Target, a four-helix bundle protein from Muribaculaceae (possibly one domain of it): MLTEDLKIYRSMYNLTRLIIQARNQFDKTFKYVVGDKLVERAMLCLALIHYANEDRRKGAREEHLAKFLMEFDIFKTYIMVCRDERQFKRESLLGDVFLGVADVEGQATAWRRSASRKPESQ

Starting design, a 63-residue minibinder: MELEKFIEKAAKFLKDRLFDLDGDEDEVLDLLIKVVSEVFPNDKDISERKEEIKKEALAKIRA

Here is the predicted structure of the unmutated complex.
């Protein structure tokens, strides 16, 4: 299937847009020390979804999804630091970010589970 | 931001994801509790009120 047709890709894309919006409102020093890295982590997660969909080699999808989940956990850790440092100036944006995180994480976990069971589902 | 309003927003947002999460309402409700706890990290009563929050959210999901 095309990557852009994946619901998880659309969800991660929207989350990335929210992260860029949040980074733009971070305090100046925090923006350039942590905020830029947060955006980079979001972009990496988006790319890993693309690779998980595109690489058709045997076992590659499960490998890419495992890497995605590891990188997504790091990304979430950065978000939690930004929250604890009160960098999410608008509370509604904080809520939207964590909803996006839950959405992507739930879909990634389900996708990995499906890929591991693979076909022949009895 | 009010907790009740966020619960309603979260329930409606995650409702569409029920298909994508294999249709397991309990998994969606567990995700909801996780998100509520993350957005309100200083509200220690959330874990004590898990069942109330899940009941409210389930009503919103089924409405």
């Amino acid at each position: 299937m095309l990557t852009e047709d994946l619901k998880i890709y659309r969800s991660m894309y929207n989350l990335t847009r929210l992260i860029i919006q949040a980074r733009n409102q971070f305090d100046k020093t925090f923006k350039y020390v942590v905020g830029d890295k947060l955006v980079e982590r979001a972009m990496l997660c988006l790319a890993l979804i693309h690779y998980a969909n595109e690489d058709r080699r045997k076992g590659a999808r499960e490998e890419h999804l495992a890497k995605f989940l590891m990188e997504f956990d790091i990304f979430k850790t950065y978000i939690m630091v930004c929250r604890d440092e009160r960098q999410f100036k608008r509370e509604s944006l904080l809520g939207d970010v964590f909803l996006g995180v839950a959405d992507v994480e739930g879909q990634a976990t389900a996708w990995r589970r499906s890929a591991s069971r693979k076909p022949e589902s009895q | 931001m009010e907790l009740e309003k966020f619960i309603e927003k979260a329930a409606k947002f995650l409702k569409d994801r029920l298909f994508d999460l294999d249709g397991d309402e309990d998994e969606v409700l567990d995700l909801l509790i996780k998100v509520v706890s993350e957005v309100f990290p200083n509200d220690k009563d959330i874990s004590e009120r898990k069942e109330e929050i899940k009941k409210e959210a389930l009503a919103k999901i089924r409405a």

The site was a helical surface of the target, where hydrophobic F98 and L99 lay among charged residues such as K76, R83, D96, D103, E105 and R113. The starting binder covered it with helices 1 and 2 and some loop residues. No assay was run: every structure here was predicted, and every outcome was computed from the modelled interface.

## Mutant 1: R17N

R17N was predicted to bind far more weakly than the starting design. In binder helix 1, R17 had lain against target D103 and formed a salt bridge with it. Asparagine is shorter and neutral, so it cannot supply that charge pairing. The mutant could not be docked reliably, however, which left the cause of the drop uncertain.

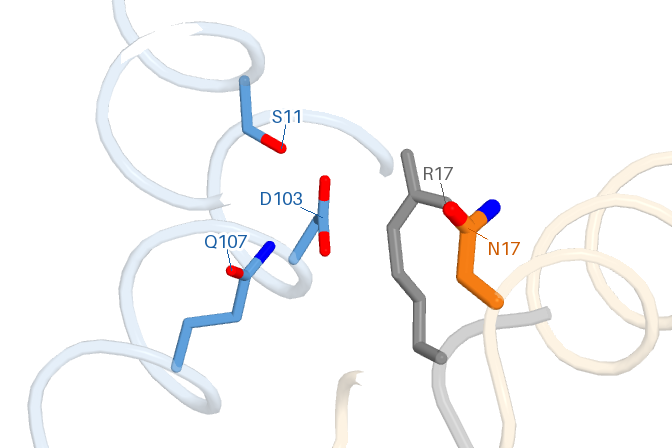
R17N laid onto the earlier pose near target S11, D103 and Q107, with the old side chain gray, the new one orange and target residues blue. Only one of the repeated predictions is pictured each time, with dashes for its possible hydrogen bonds; a bond that most other predictions lack is treated as absent in the text.

## Mutant 2: V35F

With V35F, predicted affinity fell far below that of the starting design. V35, in binder helix 2, had nestled against target F98 and L99. Phenylalanine is also hydrophobic but much larger, and its ring probably did not fit the space that valine filled. No dependable model of the complex emerged.

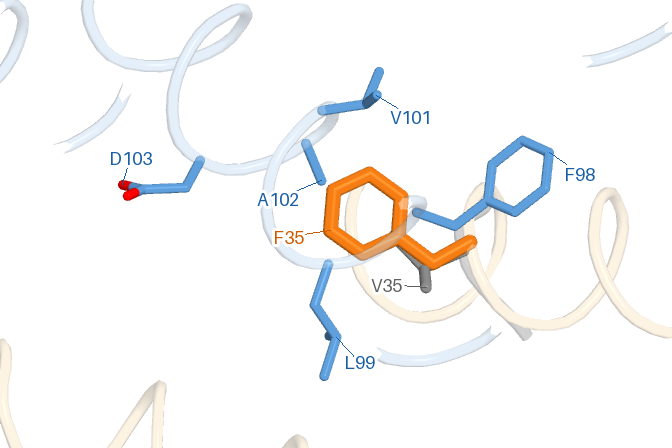
V35F laid onto the earlier pose, with target F98, L99, V101, A102 and D103.

## Mutant 3: D20S

D20S scored below the starting design. The aspartate in binder helix 1 had formed a salt bridge with target K7, whereas the small, neutral serine made no lasting contact. The bridge from binder E27 to target R113 also disappeared, so the cost may have extended beyond the mutated position.

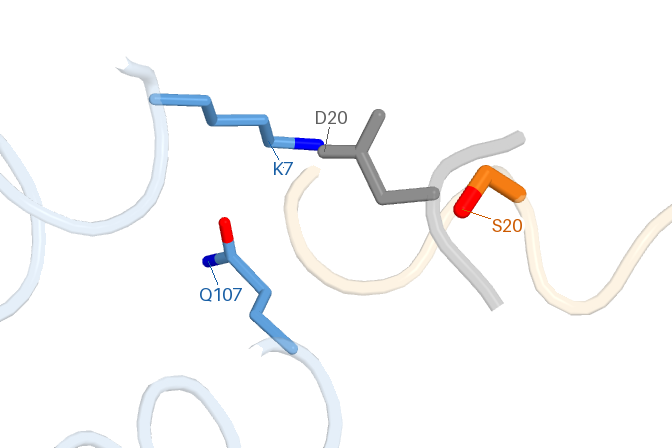
D20S with target K7 and Q107.

## Mutant 4: F13H

F13H was predicted to bind more tightly than the starting design and became the current lead. F13, in binder helix 1, had rested on target L99 and D103. Histidine kept that packing and added a hydrogen bond to D103. A ring with polar nitrogens seemed to suit this boundary between a hydrophobic side chain and an acidic one.

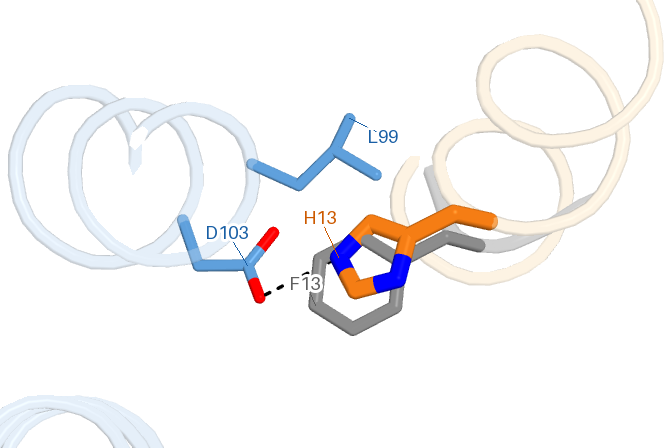
F13H with target L99 and D103.

## Mutant 5: R17P

Predicted affinity fell steeply with R17P relative to the F13H lead. The binder gave up the arginine that packed and paired with target D103, and the complex had no trustworthy pose. Proline also lacks the backbone NH needed for helical hydrogen bonding, so it may have distorted helix 1.

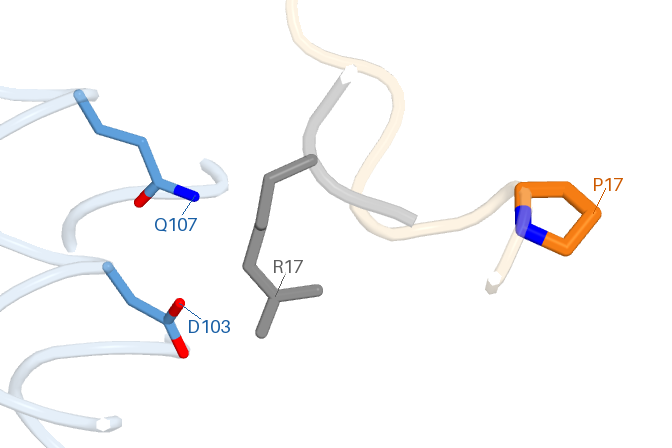
R17P laid onto the earlier pose, with target D103 and Q107.

## Mutant 6: P41Y

P41Y scored about level with the current lead and was not kept. P41, in the binder loop after helix 2, had leaned on target R83. Tyrosine maintained that contact and added a hydrogen bond to the R83 backbone. The extra bond brought no clear benefit, perhaps because the loop lost the rigidity of proline.

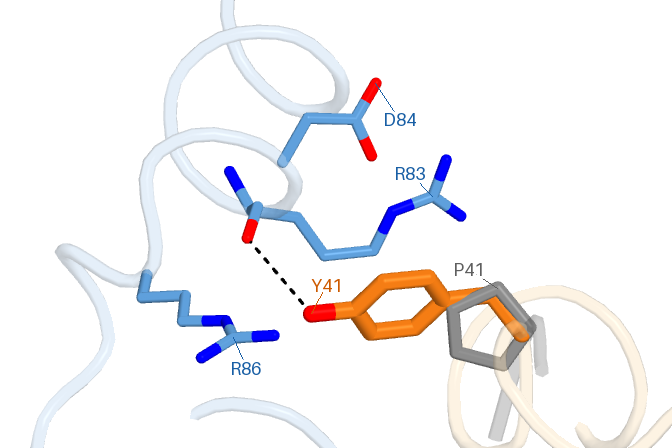
P41Y with target R83, D84 and R86.

## Mutant 7: D20L

The D20L mutant was predicted to bind more weakly than the current lead. In that lead, binder D20 had a salt bridge to target K7 and a hydrogen bond to target Q107. Leucine touched both residues but could form neither bond. Together with the serine result, this suggested that these polar partners preferred an acidic side chain.

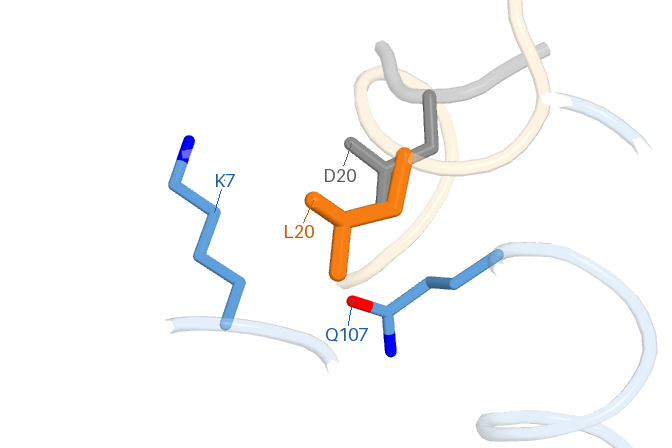
D20L with target K7 and Q107.

## Mutant 8: A10E

A10E scored far below the current lead. A10, in binder helix 1, had only grazed target L99, and the mutant could not be placed with confidence. Glutamate may have brought too much bulk and an unpaired charge next to that leucine. A residue can make little contact and still leave little room for a replacement.

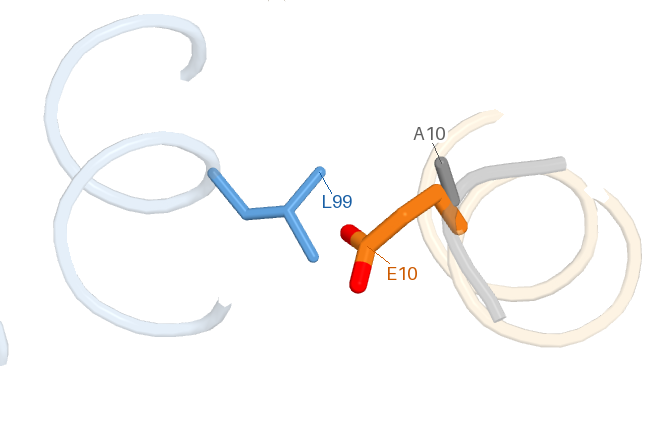
A10E laid onto the earlier pose, with target L99.

## Mutant 9: P41M

P41M lowered predicted affinity sharply from the current lead. The binder loop lost the proline that had met target R83, and the predicted arrangement was unreliable. Since tyrosine had been tolerated here, neither added size nor the loss of proline was enough to account for this, and the contacts offered no explanation.

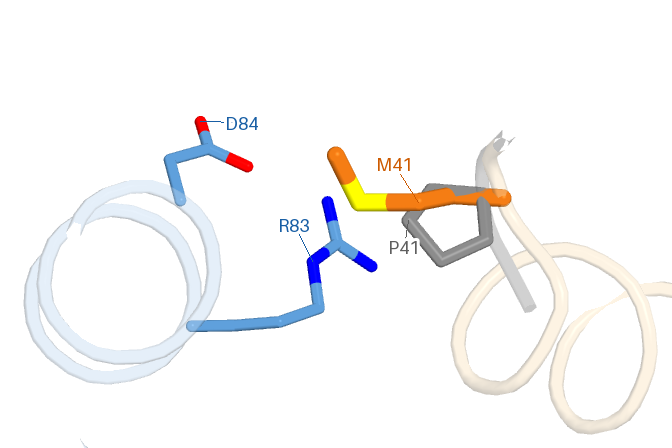
P41M with target R83 and D84.

## Mutant 10: E38R

E38R raised predicted affinity above the F13H lead and was carried forward, making F13H/E38R the current lead. In binder helix 2, E38 had packed against target M80 and F98 and made a backbone hydrogen bond with target R83. Arginine preserved all of this and added a salt bridge to target E105, although it also put a positive charge near target K76.

Meanwhile, binder K34 lost both its own bridge to E105 and its unfavorable closeness to K76. Position 38 thus took over the charge pairing, and the gain may have come from combining it with hydrophobic packing in one long side chain.

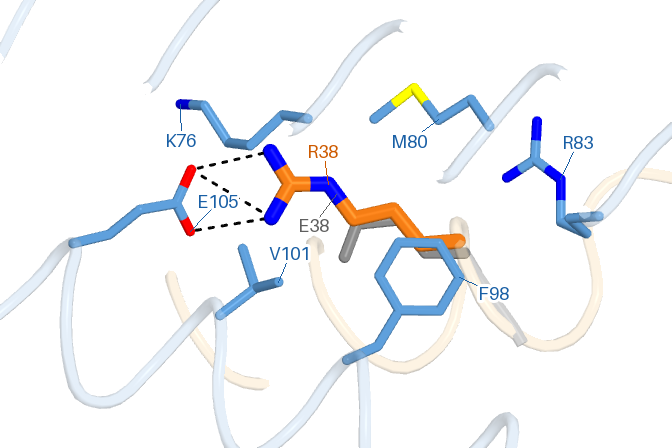
E38R with target K76, M80, R83, F98, V101 and E105.

## Mutant 11: R17N

On the F13H/E38R lead, R17N left predicted affinity about unchanged and was not adopted. Binder R17 had formed a salt bridge with target D103, and asparagine instead packed against D103 and hydrogen-bonded to it. The same mutation had been very costly in the starting design. The two mutations acquired since may have made the interface less reliant on arginine, though their separate roles were not tested.

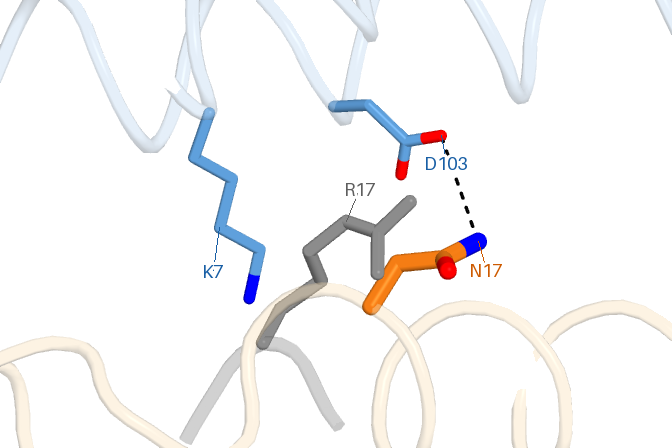
R17N with target K7 and D103, the old binder laid onto the new pose.

## Mutant 12: L14I

L14I was predicted to bind more weakly than the current lead. L14, in binder helix 1, had brushed target A102 and D103, while isoleucine had no persistent contact. The two are the same size, but isoleucine branches closer to the backbone, which may have shortened its reach or disturbed packing within the binder.

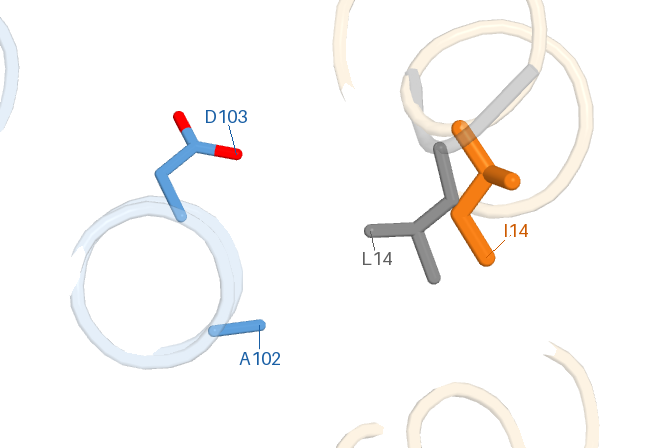
L14I with target A102 and D103.

## Mutant 13: D22L

D22L scored above the F13H/E38R lead, so F13H/D22L/E38R became the current lead. At the end of binder helix 1, D22 had formed a salt bridge with target R117. Leucine gave that up and packed against target T109.

Other contacts shifted too. Binder R17 gained a hydrogen bond to target S11, and binder L18 settled against target D103. Binder K9 stopped packing on target L99, and binder D20 lost its bridge to target K7. Closer seating of this end of the helix plausibly outweighed the lost charge pairs, which are often worth little when exposed to water.

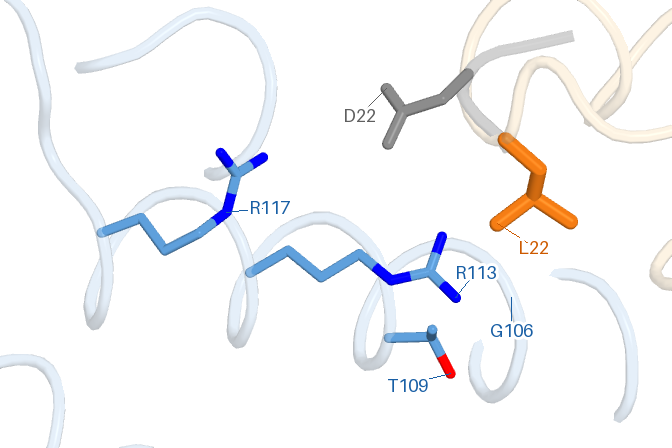
D22L with target G106, T109, R113 and R117.

## Mutant 14: L32V

Predicted affinity dropped far below the current lead with L32V. L32, in binder helix 2, had no regular contact with the target, so the interface contacts did not explain why the mutant lacked a credible pose. Valine is smaller and less favorable in helices, and it may have weakened the binder's own core.

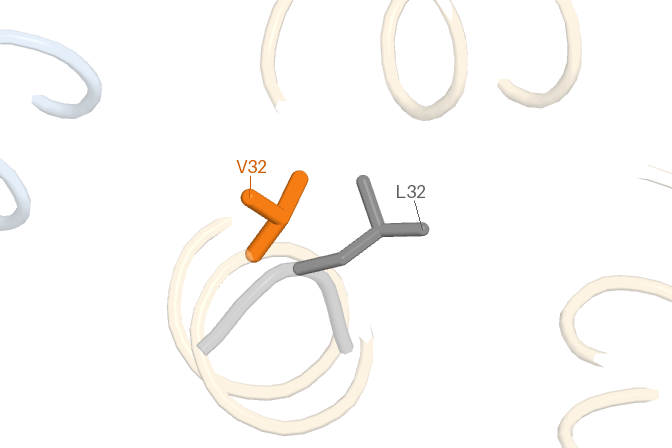
L32V laid onto the earlier pose, with no target residue close enough to draw.

## Mutant 15: R17N

On the F13H/D22L/E38R lead, R17N was predicted to bind more weakly. Here binder R17 had hydrogen-bonded to target S11 as well as packing and pairing with target D103. Asparagine lost those contacts and made only a backbone hydrogen bond with target K7. Its cost therefore appeared to depend on the surrounding design: it had broken even only when it was seen to keep hold of D103.

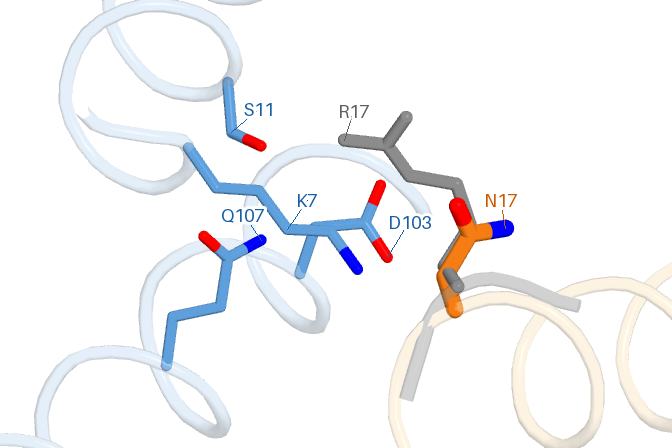
R17N with target K7, S11, D103 and Q107.

## Mutant 16: F19L

F19L made no appreciable difference to predicted affinity, and the current lead stayed. Neither side chain at this position in binder helix 1 engaged the target consistently. Leucine presumably kept enough hydrophobic bulk to serve whatever structural role phenylalanine had.

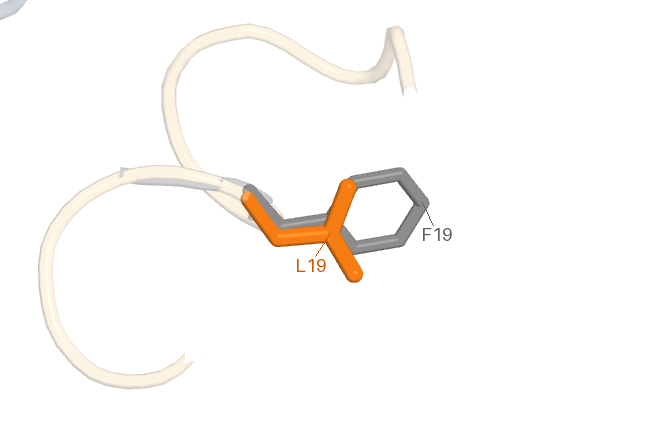
F19L, with no target residue close enough to draw.

## Mutant 17: K50R

K50R scored roughly the same as the current lead and was set aside. The position lay in binder helix 3, and neither lysine nor arginine held a contact with the target. Exchanging one long, positive side chain for another away from the interface probably changed little.

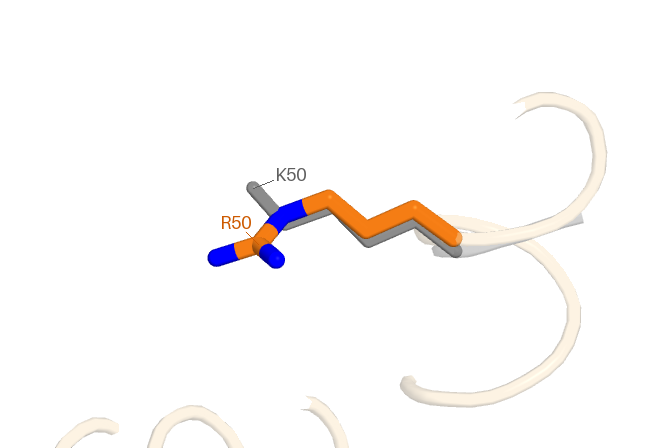
K50R, with no target residue close enough to draw.

## Mutant 18: F6Y

F6Y was predicted to bind much more weakly than the current lead. F6, in binder helix 1, had packed against target G95 and L99. The mutant adopted a different pose, with tyrosine against target A47, H50 and Y51. Glycine lets a ring approach the target backbone closely, and that snug spot may have had no room or bonding partner for the added hydroxyl.

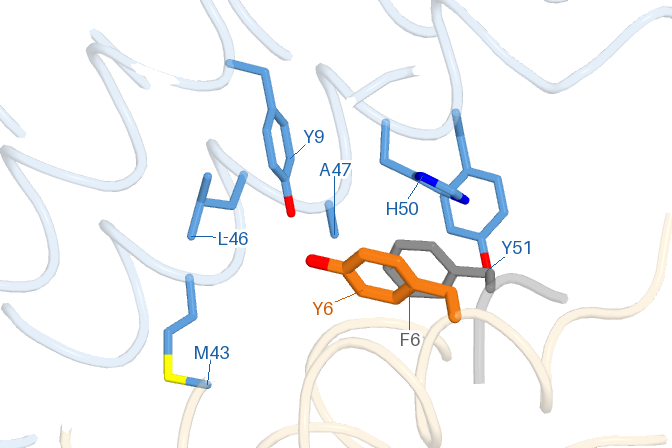
F6Y with target Y9, M43, L46, A47, H50 and Y51, the old binder laid onto the new pose.

## Mutant 19: L21P

With L21P, predicted affinity fell relative to the current lead. L21, late in binder helix 1, had packed against target Q107 and A110, and proline made no stable contact. Binder R17 also lost its interactions with target S11 and D103, although binder K9 regained its packing on target L99. Proline probably reshaped the end of the helix as well as removing a useful side chain.

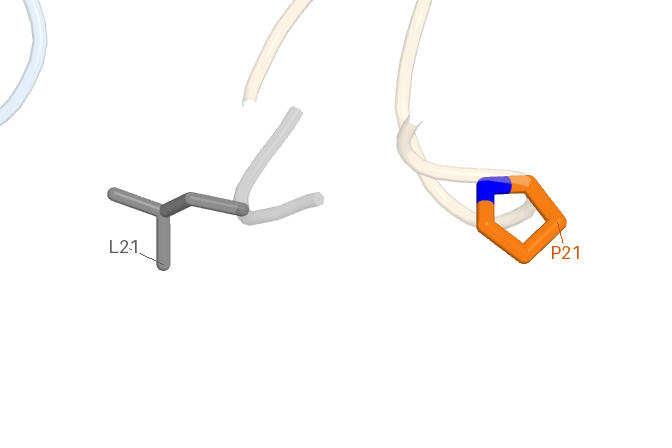
L21P with the old binder laid onto the new pose and no target residue close enough to draw.

## What the target wanted

The best design was F13H/D22L/E38R, which had a confidently modelled interface and was predicted to bind far more tightly than the starting design.

Final sequence: MELEKFIEKAAKHLKDRLFDLLGDEDEVLDLLIKVVSRVFPNDKDISERKEEIKKEALAKIRA

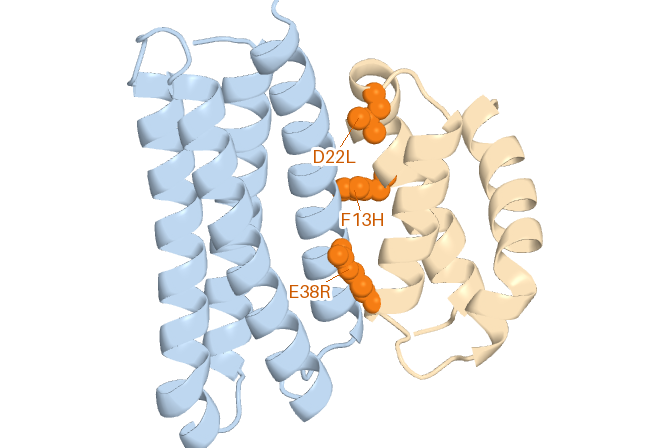
The whole final complex, with the target pale blue, the binder pale orange and the side chains that differ from the start as orange spheres.

The predictions favored a closely fitted hydrophobic center over target G95, F98, L99 and A102, supplied by binder F6, L14, L31, V35 and V39. Phenylalanine suited position 6, leucine position 14 and the compact valine position 35, with a small alanine alongside at 10. Further along the site, leucines at binder positions 18, 21 and 22 covered the target from D103 to A110.

At the polar margins, the predictions favored side chains that could both pack and bond: binder H13 and R17 at target D103, and binder R38 lying on target M80 and F98 while pairing with E105. Aspartate was preferred at binder position 20, and proline or tyrosine at 41. Binder K9 and E27 kept salt bridges to target D96 and R113, though neither was mutated.

The changes to avoid, by these predictions, were extra bulk or polarity in the center (V35F, A10E, F6Y), proline at 17 or 21, β-branched replacements for L14 or L32, and methionine at 41. Asparagine at 17 was at best an even trade, and conservative swaps at 19 and 50, outside the interface, offered no gain.